Variants of a minibinder against a bacterial RNA polymerase sigma factor

The binder covered a mostly helical surface of a bacterial RNA polymerase sigma factor, where aliphatic and aromatic side chains lay among charged ones. All structures and changes in binding described here were computed, and none was measured.

The target sequence was: MGASEGLTDWVRRAAHGEASAYSEIYRRTRPLVARLVGGFAQLDSDEVEDVIQETFVRAFRALPRLKEPGAFESWLLSIARNRARTRLERKSSTRRLEEDVADPEPEPVPHIPEALQLERDIEVVRRLIAELPEGEEKRTVHLFYVEGELSAREIAEKLGVGKSAVTMRLERFRSRIKRELLRRVLAGRWE

The starting binder, with 65 residues and three helices, was: MTSRERKARLRELMSRVDPSRLSPEDRRIFAAVFILAAARVMSPTVDPADADELEGLLLGLIARQ

Modelled complex:
Amino acid sequence: MGASEGLTDWVRRAAHGEASAYSEIYRRTRPLVARLVGGFAQLDSDEVEDVIQETFVRAFRALPRLKEPGAFESWLLSIARNRARTRLERKSSTRRLEEDVADPEPEPVPHIPEALQLERDIEVVRRLIAELPEGEEKRTVHLFYVEGELSAREIAEKLGVGKSAVTMRLERFRSRIKRELLRRVLAGRWE
Amino acid sequence: MTSRERKARLRELMSRVDPSRLSPEDRRIFAAVFILAAARVMSPTVDPADADELEGLLLGLIARQ
């Protein structure tokens, strides 16, 4: 992923489902959005961050339908400007709010190609799941994250348990992994 | 933005992903991103470049769920 690739190329890759492309687009364009939104003096820093996040969620949601990838930057900034203005109008309460929805309409789009770094990270996760003790937690986590075909509700039906039990197992797994990552970092190096 | 603020942002974005709404491929991506983001939240400091990368991945997942 060289510096020679332009934003348009990353936008096209994201539109084709490459998950890592979203990260690259965000990294390249967040400073532009932040400068624009930060120019609205009546927004405090928390409000600026909320507008930035809202802008990117809206832009990324509509990105597969963007007909001209080369227009992404100007389109993104127009979304940012609209969200900032809408936030100010709600804050002032001086008139009926106008809900400006950017070019919405999430139609399903093609599957994601390859994210080479992400694929390697996914393999690490698969190994961490394989190291779980045998039992109901491991089976639940494997069905949800490794096989990935079933919803939590479908897993609950398959295993004959309540959906809340599946949700708790998945949450317990996430908490366990957080603790194991911290332990491994401390054991490996203290820098 | 301080490391404390970056951690809070990562924690917030992680909470906005509902893995049950993700495609099978995005669930696998989230599992990896969740582990990496959790490690950053648990660290004393957060490298801004790492935080930006994870935020972009999380925002992408939120948009696609």

Each candidate was made from the template, meaning the best design up to that point, and compared with it. All mutations were in the binder.

The first candidate carried Phe34Arg in helix 2, where the phenylalanine had rested against target Arg174 and Lys178. Predicted binding was far better than that of the starting design, and this became the template. The binder shifted its pose, with Arg34 lying against target Gln117 and forming a salt bridge with Asp121. Binder Ile35, Leu36 and Ala38 gained contacts with target Asp121, Ile177 and Ile122, respectively. The charge pair probably helped seat the helix in its new position.

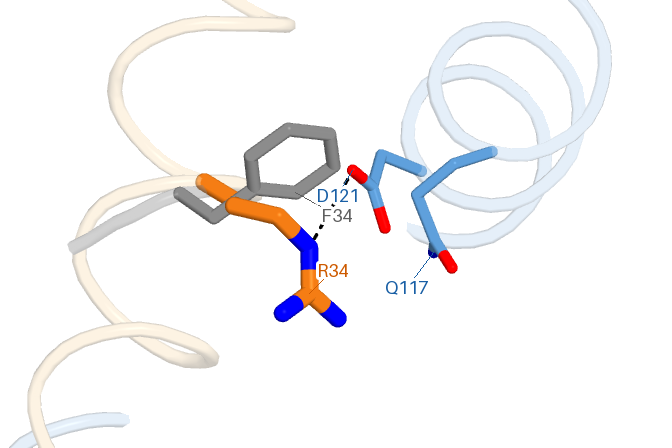
Phe34Arg near target Gln117 and Asp121, with the old binder laid onto the new pose, the old side chain gray, the new one orange and target residues blue. Only one of the repeated predictions is pictured each time, with dashes for its possible hydrogen bonds; the description keeps to bonds found in a majority of the models.

The next candidate combined Arg28Leu in helix 2 with Leu59Phe in helix 3. Arg28 had touched target Gly188 and Trp190, and Leu59 target Tyr26 and Phe60. Modelled association was strongly disfavored relative to the template. Leu28 met target Val185 instead, while Phe59 added target Gln53, Phe56 and Val57. Losing the arginine's contacts or crowding in the ring could each have been responsible.

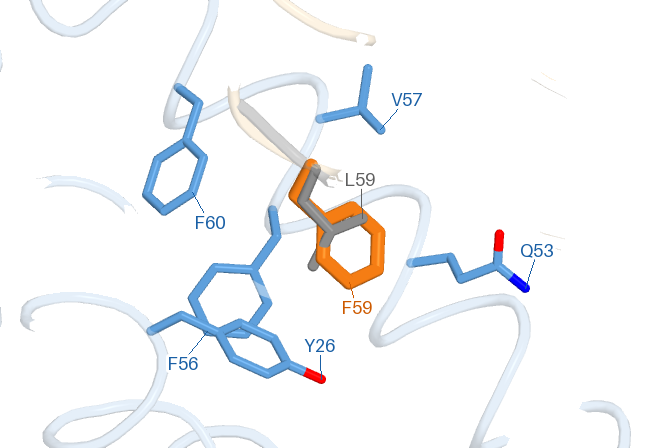
Leu59Phe among target Tyr26, Gln53, Phe56, Val57 and Phe60.

Ala32Phe and Met42Glu both lay in helix 2. Ala32 had only grazed target Leu181 and Val185, whereas Met42 had nestled against target Ile122, Val125 and Tyr145. This variant's predicted grip was much looser than before. Phe32 reached target Ile177, Lys178 and Leu181, but Glu42 kept only Ile122. A carboxylate in a hydrophobic patch was plausibly costly, though the bulky ring may also have disturbed the fit.

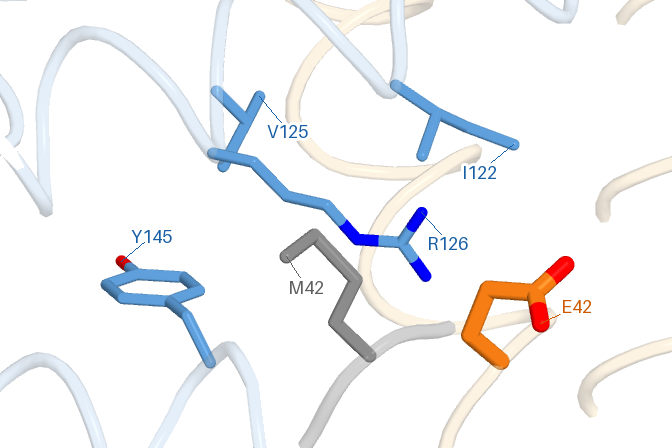
Met42Glu beside target Ile122, Val125, Arg126 and Tyr145.

Arg40Gln in helix 2 and Asp47Asn in the following loop replaced residues that had no consistent contact with the target. Computed binding was better than that of the template, and both mutations were carried forward. Neither new amide found a lasting partner, so the contacts did not explain the gain.

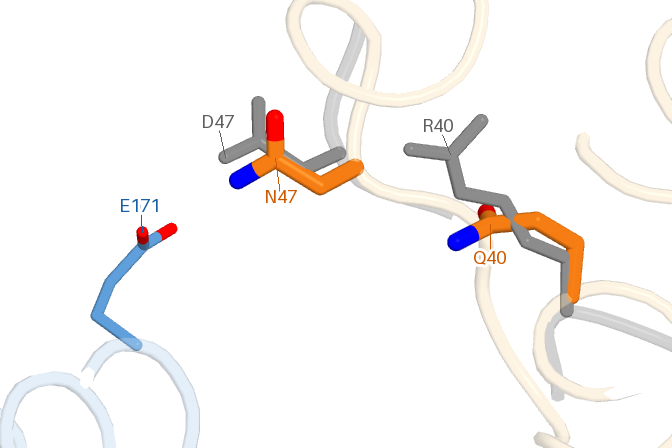
Arg40Gln and Asp47Asn, shown with target Glu171.

Ala39Leu in helix 2 came with Ser43Gly in the loop. Ala39 had touched target Val125 and Tyr145, and Ser43 target Phe144 and Tyr145. Association was predicted to be favored over the template, and both were kept. Leu39 retained the alanine's partners and reached target Phe173, while Gly43 made only faint contact. The leucine probably filled hydrophobic space, although glycine's flexibility may have helped too.

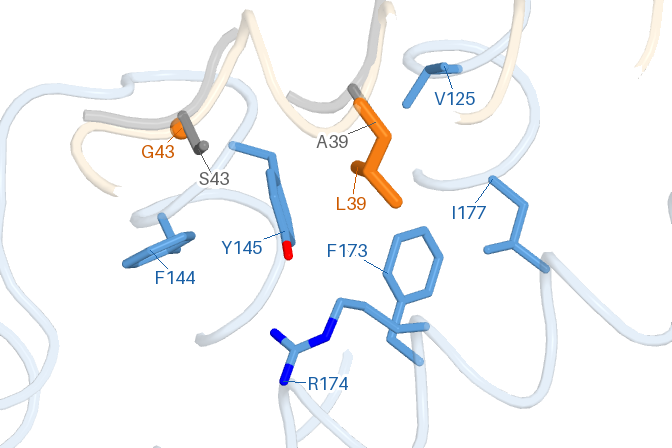
Ala39Leu and Ser43Gly near target Val125, Phe144, Tyr145 and Phe173.

Leu13Val in helix 1 was paired with Ile35Glu in helix 2. Leu13 had leaned on target Gln53, and Ile35 on target Asp121, Val124, Leu181 and Trp190. The modelled grip was looser than before. Val13 scarcely reached Gln53, and Glu35 kept Val124 and Leu181 while forming a salt bridge with target Arg184. That bridge may not have repaid the cost of placing a charge among nonpolar groups, but neither mutation was tested alone.

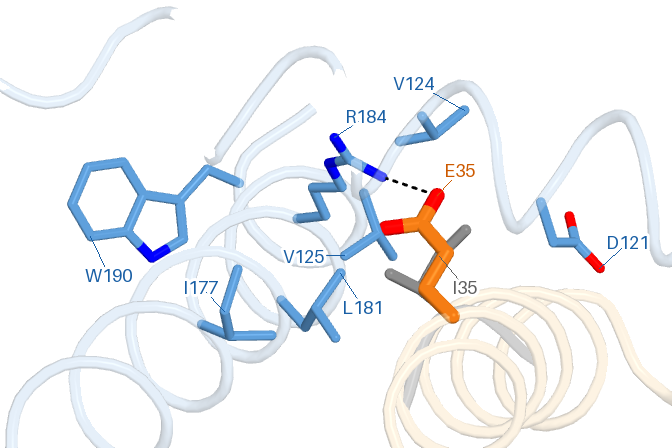
Ile35Glu among target Asp121, Val124, Leu181, Arg184 and Trp190.

Arg34His replaced the arginine that lay against target Gln117 and paired with Asp121. Predicted binding was worse than that of the template. His34 touched both residues and hydrogen bonded to Asp121, but the salt bridge was gone. A shorter, mostly neutral side chain was apparently a poorer partner for the aspartate.

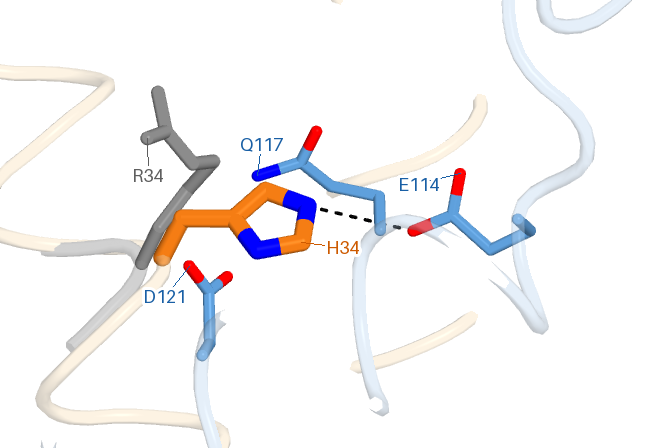
Arg34His beside target Glu114, Gln117 and Asp121.

Leu13Thr and Ala31Leu changed a helix 1 contact with target Gln53 and a helix 2 contact with target Trp190. Computed association was on par with the template, which stayed in place. Thr13 hydrogen bonded to Gln53, and Leu31 remained against Trp190. Binder Glu55 also moved its hydrogen bond from target Tyr26 to Gln53, suggesting an exchange of interactions of similar worth.

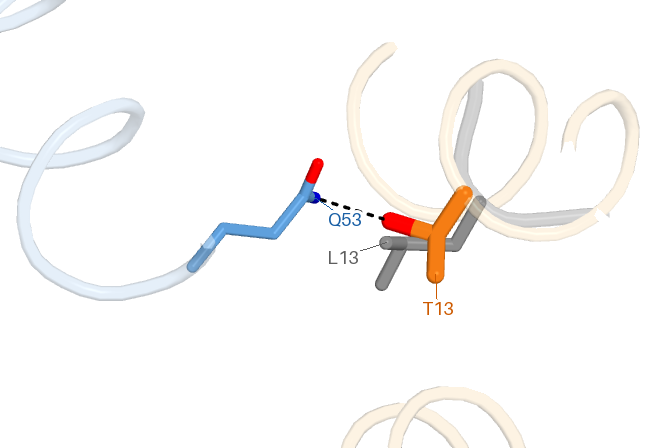
Leu13Thr next to target Gln53.

Arg34Tyr and Ile35Val altered neighbors in helix 2. Arg34 had engaged target Gln117 and Asp121, and Ile35 target Asp121, Val124, Leu181 and Trp190. The expected grip was far looser than before. The pose shifted, leaving Tyr34 with only Gln117 and Val35 with only Leu181. The missing salt bridge and the reduced packing probably both mattered, though their shares could not be separated.

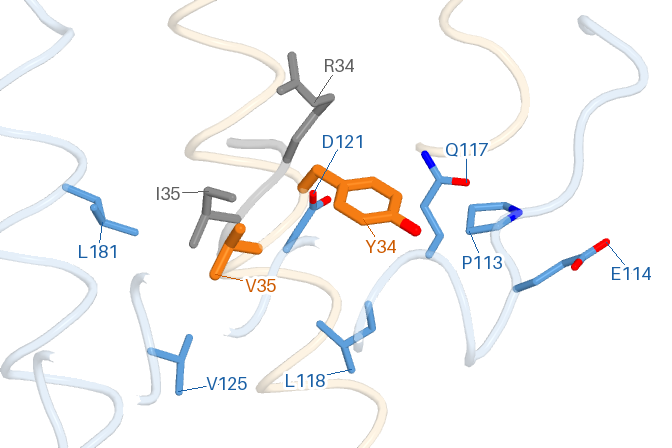
Arg34Tyr and Ile35Val near target Gln117, Leu118, Asp121, Val125 and Leu181.

Thr45Ser removed a methyl group from a loop residue that had just brushed target Phe144. Predicted binding matched that of the template, and the mutation was not kept. Ser45 touched Phe144 just as lightly, so the methyl seemed to contribute little.

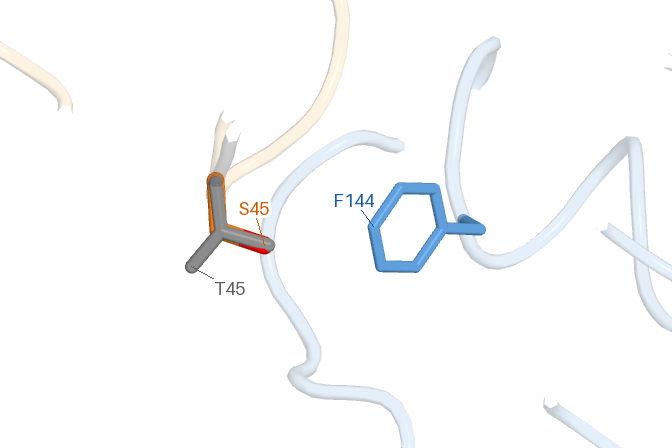
Thr45Ser next to target Phe144.

Leu36Phe and Gln40His came together in helix 2. Leu36 had sat against target Lys178 and Leu181, while Gln40 had hardly reached target Arg174. Modelled association was level with the template, which was retained. Phe36 added target Arg174 and Ile177 to the leucine's partners, and His40 stayed marginal. The site appeared to have room for a ring without rewarding it.

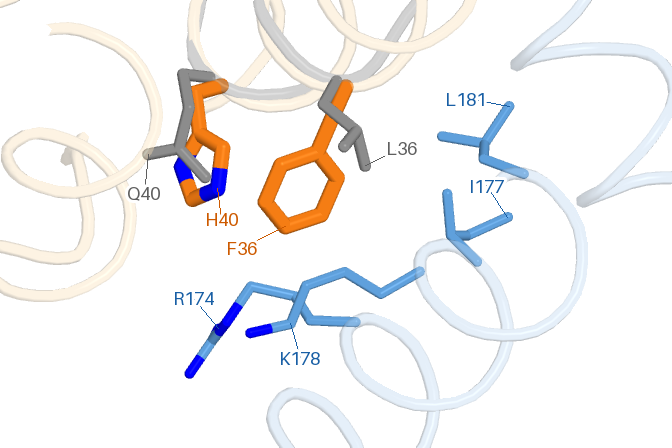
Leu36Phe and Gln40His beside target Arg174, Ile177, Lys178 and Leu181.

Leu39Gly removed the helix 2 side chain that had fitted against target Val125, Tyr145 and Phe173. The predicted grip was looser than before. Gly39 kept only a glancing contact with Tyr145. This supported a role for the leucine's hydrophobic bulk, although glycine also tends to destabilize helices.

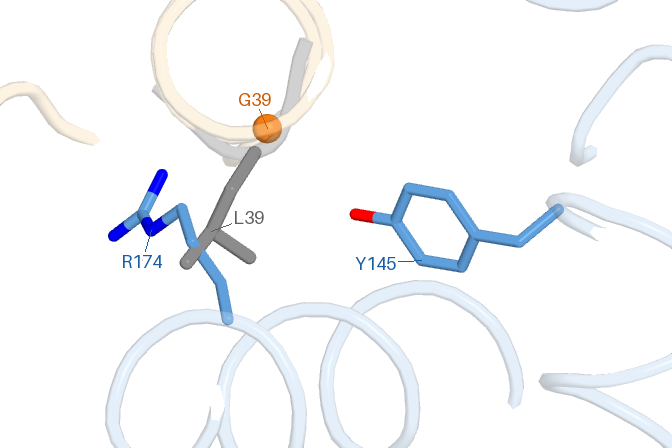
Leu39Gly near target Tyr145 and Arg174, with the old binder laid onto the new pose.

Glu53Tyr replaced a helix 3 residue that had formed a salt bridge with target Lys178. Computed binding was about equal to that of the template, so the glutamate stayed. Tyr53 lay against target Ser23, Lys178 and Leu182, with a backbone hydrogen bond to Ser23. The new packing may have offset the lost charge pair.

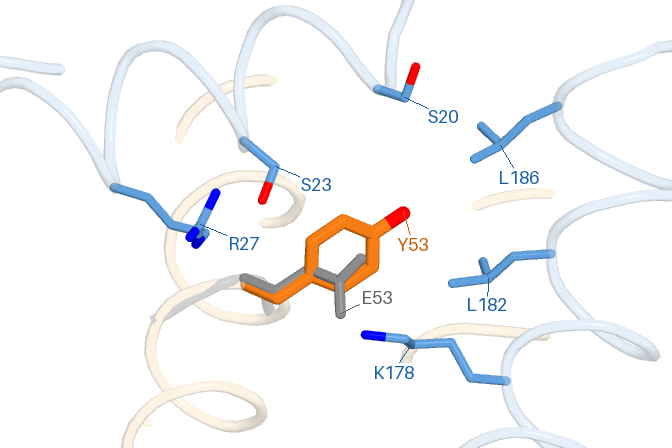
Glu53Tyr among target Ser20, Ser23, Arg27, Lys178, Leu182 and Leu186.

Leu13Tyr in helix 1 was joined by Ile62Ser in helix 3, where the old residues had touched target Gln53 and Val57, respectively. Predicted association was on par with the template, and neither mutation was adopted. Tyr13 still met Gln53, while Ser62 lost Val57 and had a backbone hydrogen bond to target Arg61. Both positions seemed tolerant, unless opposing effects cancelled.

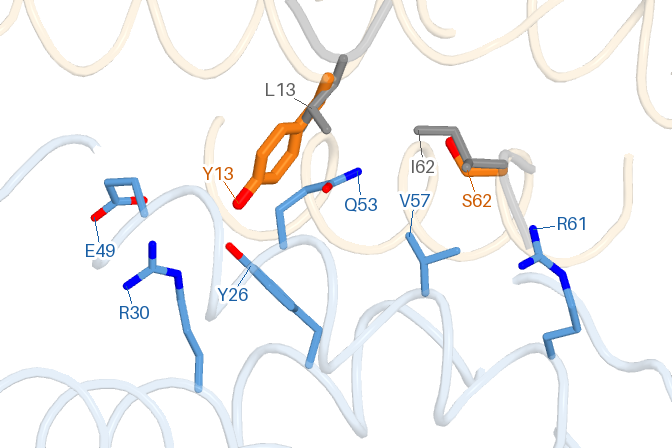
Leu13Tyr and Ile62Ser near target Tyr26, Arg30, Glu49, Gln53, Val57 and Arg61.

Ile35Leu and Val41Ile both lay in helix 2. Ile35 had contacted target Asp121, Val124, Leu181 and Trp190, while Val41 had no regular partner. The modelled grip was tighter than before, and both were kept. Leu35 exchanged target Trp190 for Val125, and Ile41 reached target Leu118. Either could have improved the hydrophobic fit.

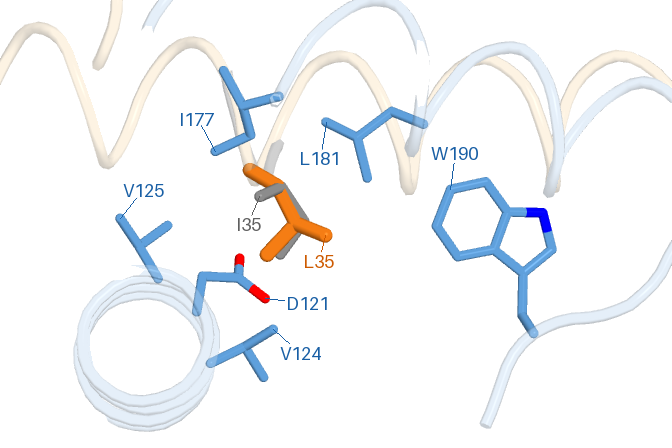
Ile35Leu among target Asp121, Val124, Val125, Ile177, Leu181 and Trp190.

That candidate was the best overall, with a confidently modelled interface and far better predicted binding than the start. It carried Phe34Arg, Ile35Leu, Ala39Leu, Arg40Gln, Val41Ile, Ser43Gly and Asp47Asn.

Its sequence was: MTSRERKARLRELMSRVDPSRLSPEDRRIFAAVRLLAALQIMGPTVNPADADELEGLLLGLIARQ

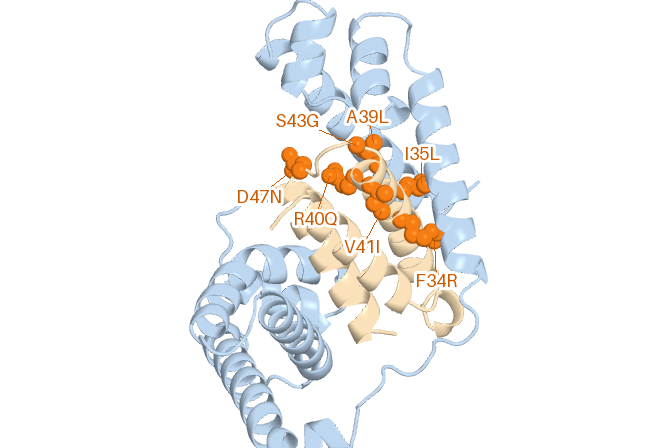
The whole final complex, with the target pale blue, the binder pale orange and side chains that differ from the start as orange spheres.

Overall, the predictions favored a binder whose helix 2 set a positive charge beside a hydrophobic face. That meant arginine at binder position 34 for target Asp121, leucine at 39 for target Val125, Tyr145 and Phe173, and nonpolar side chains at 35, 41 and 42 for the target patch containing Leu118, Ile122, Val124 and Leu181. Single mutations supported the choices at 34 and 39, while the rest depended on pairs, as did the neutral amides at 40 and 47 and the glycine at 43.

In the final model, binder Arg28 lay against target Trp190, binder Asp50 and Glu53 paired with the basic target patch of Arg174 and Lys178, and binder Leu59 covered target Tyr26 and Phe60. Binder positions 13, 31, 36, 45, 53 and 62 each accepted a substitution with little net predicted effect. The predictions argued against giving up the salt bridge at 34 or the side chain at 39 and, less certainly, against glutamate at 35 or 42, valine at 35, leucine at 28 and phenylalanine at 32 or 59.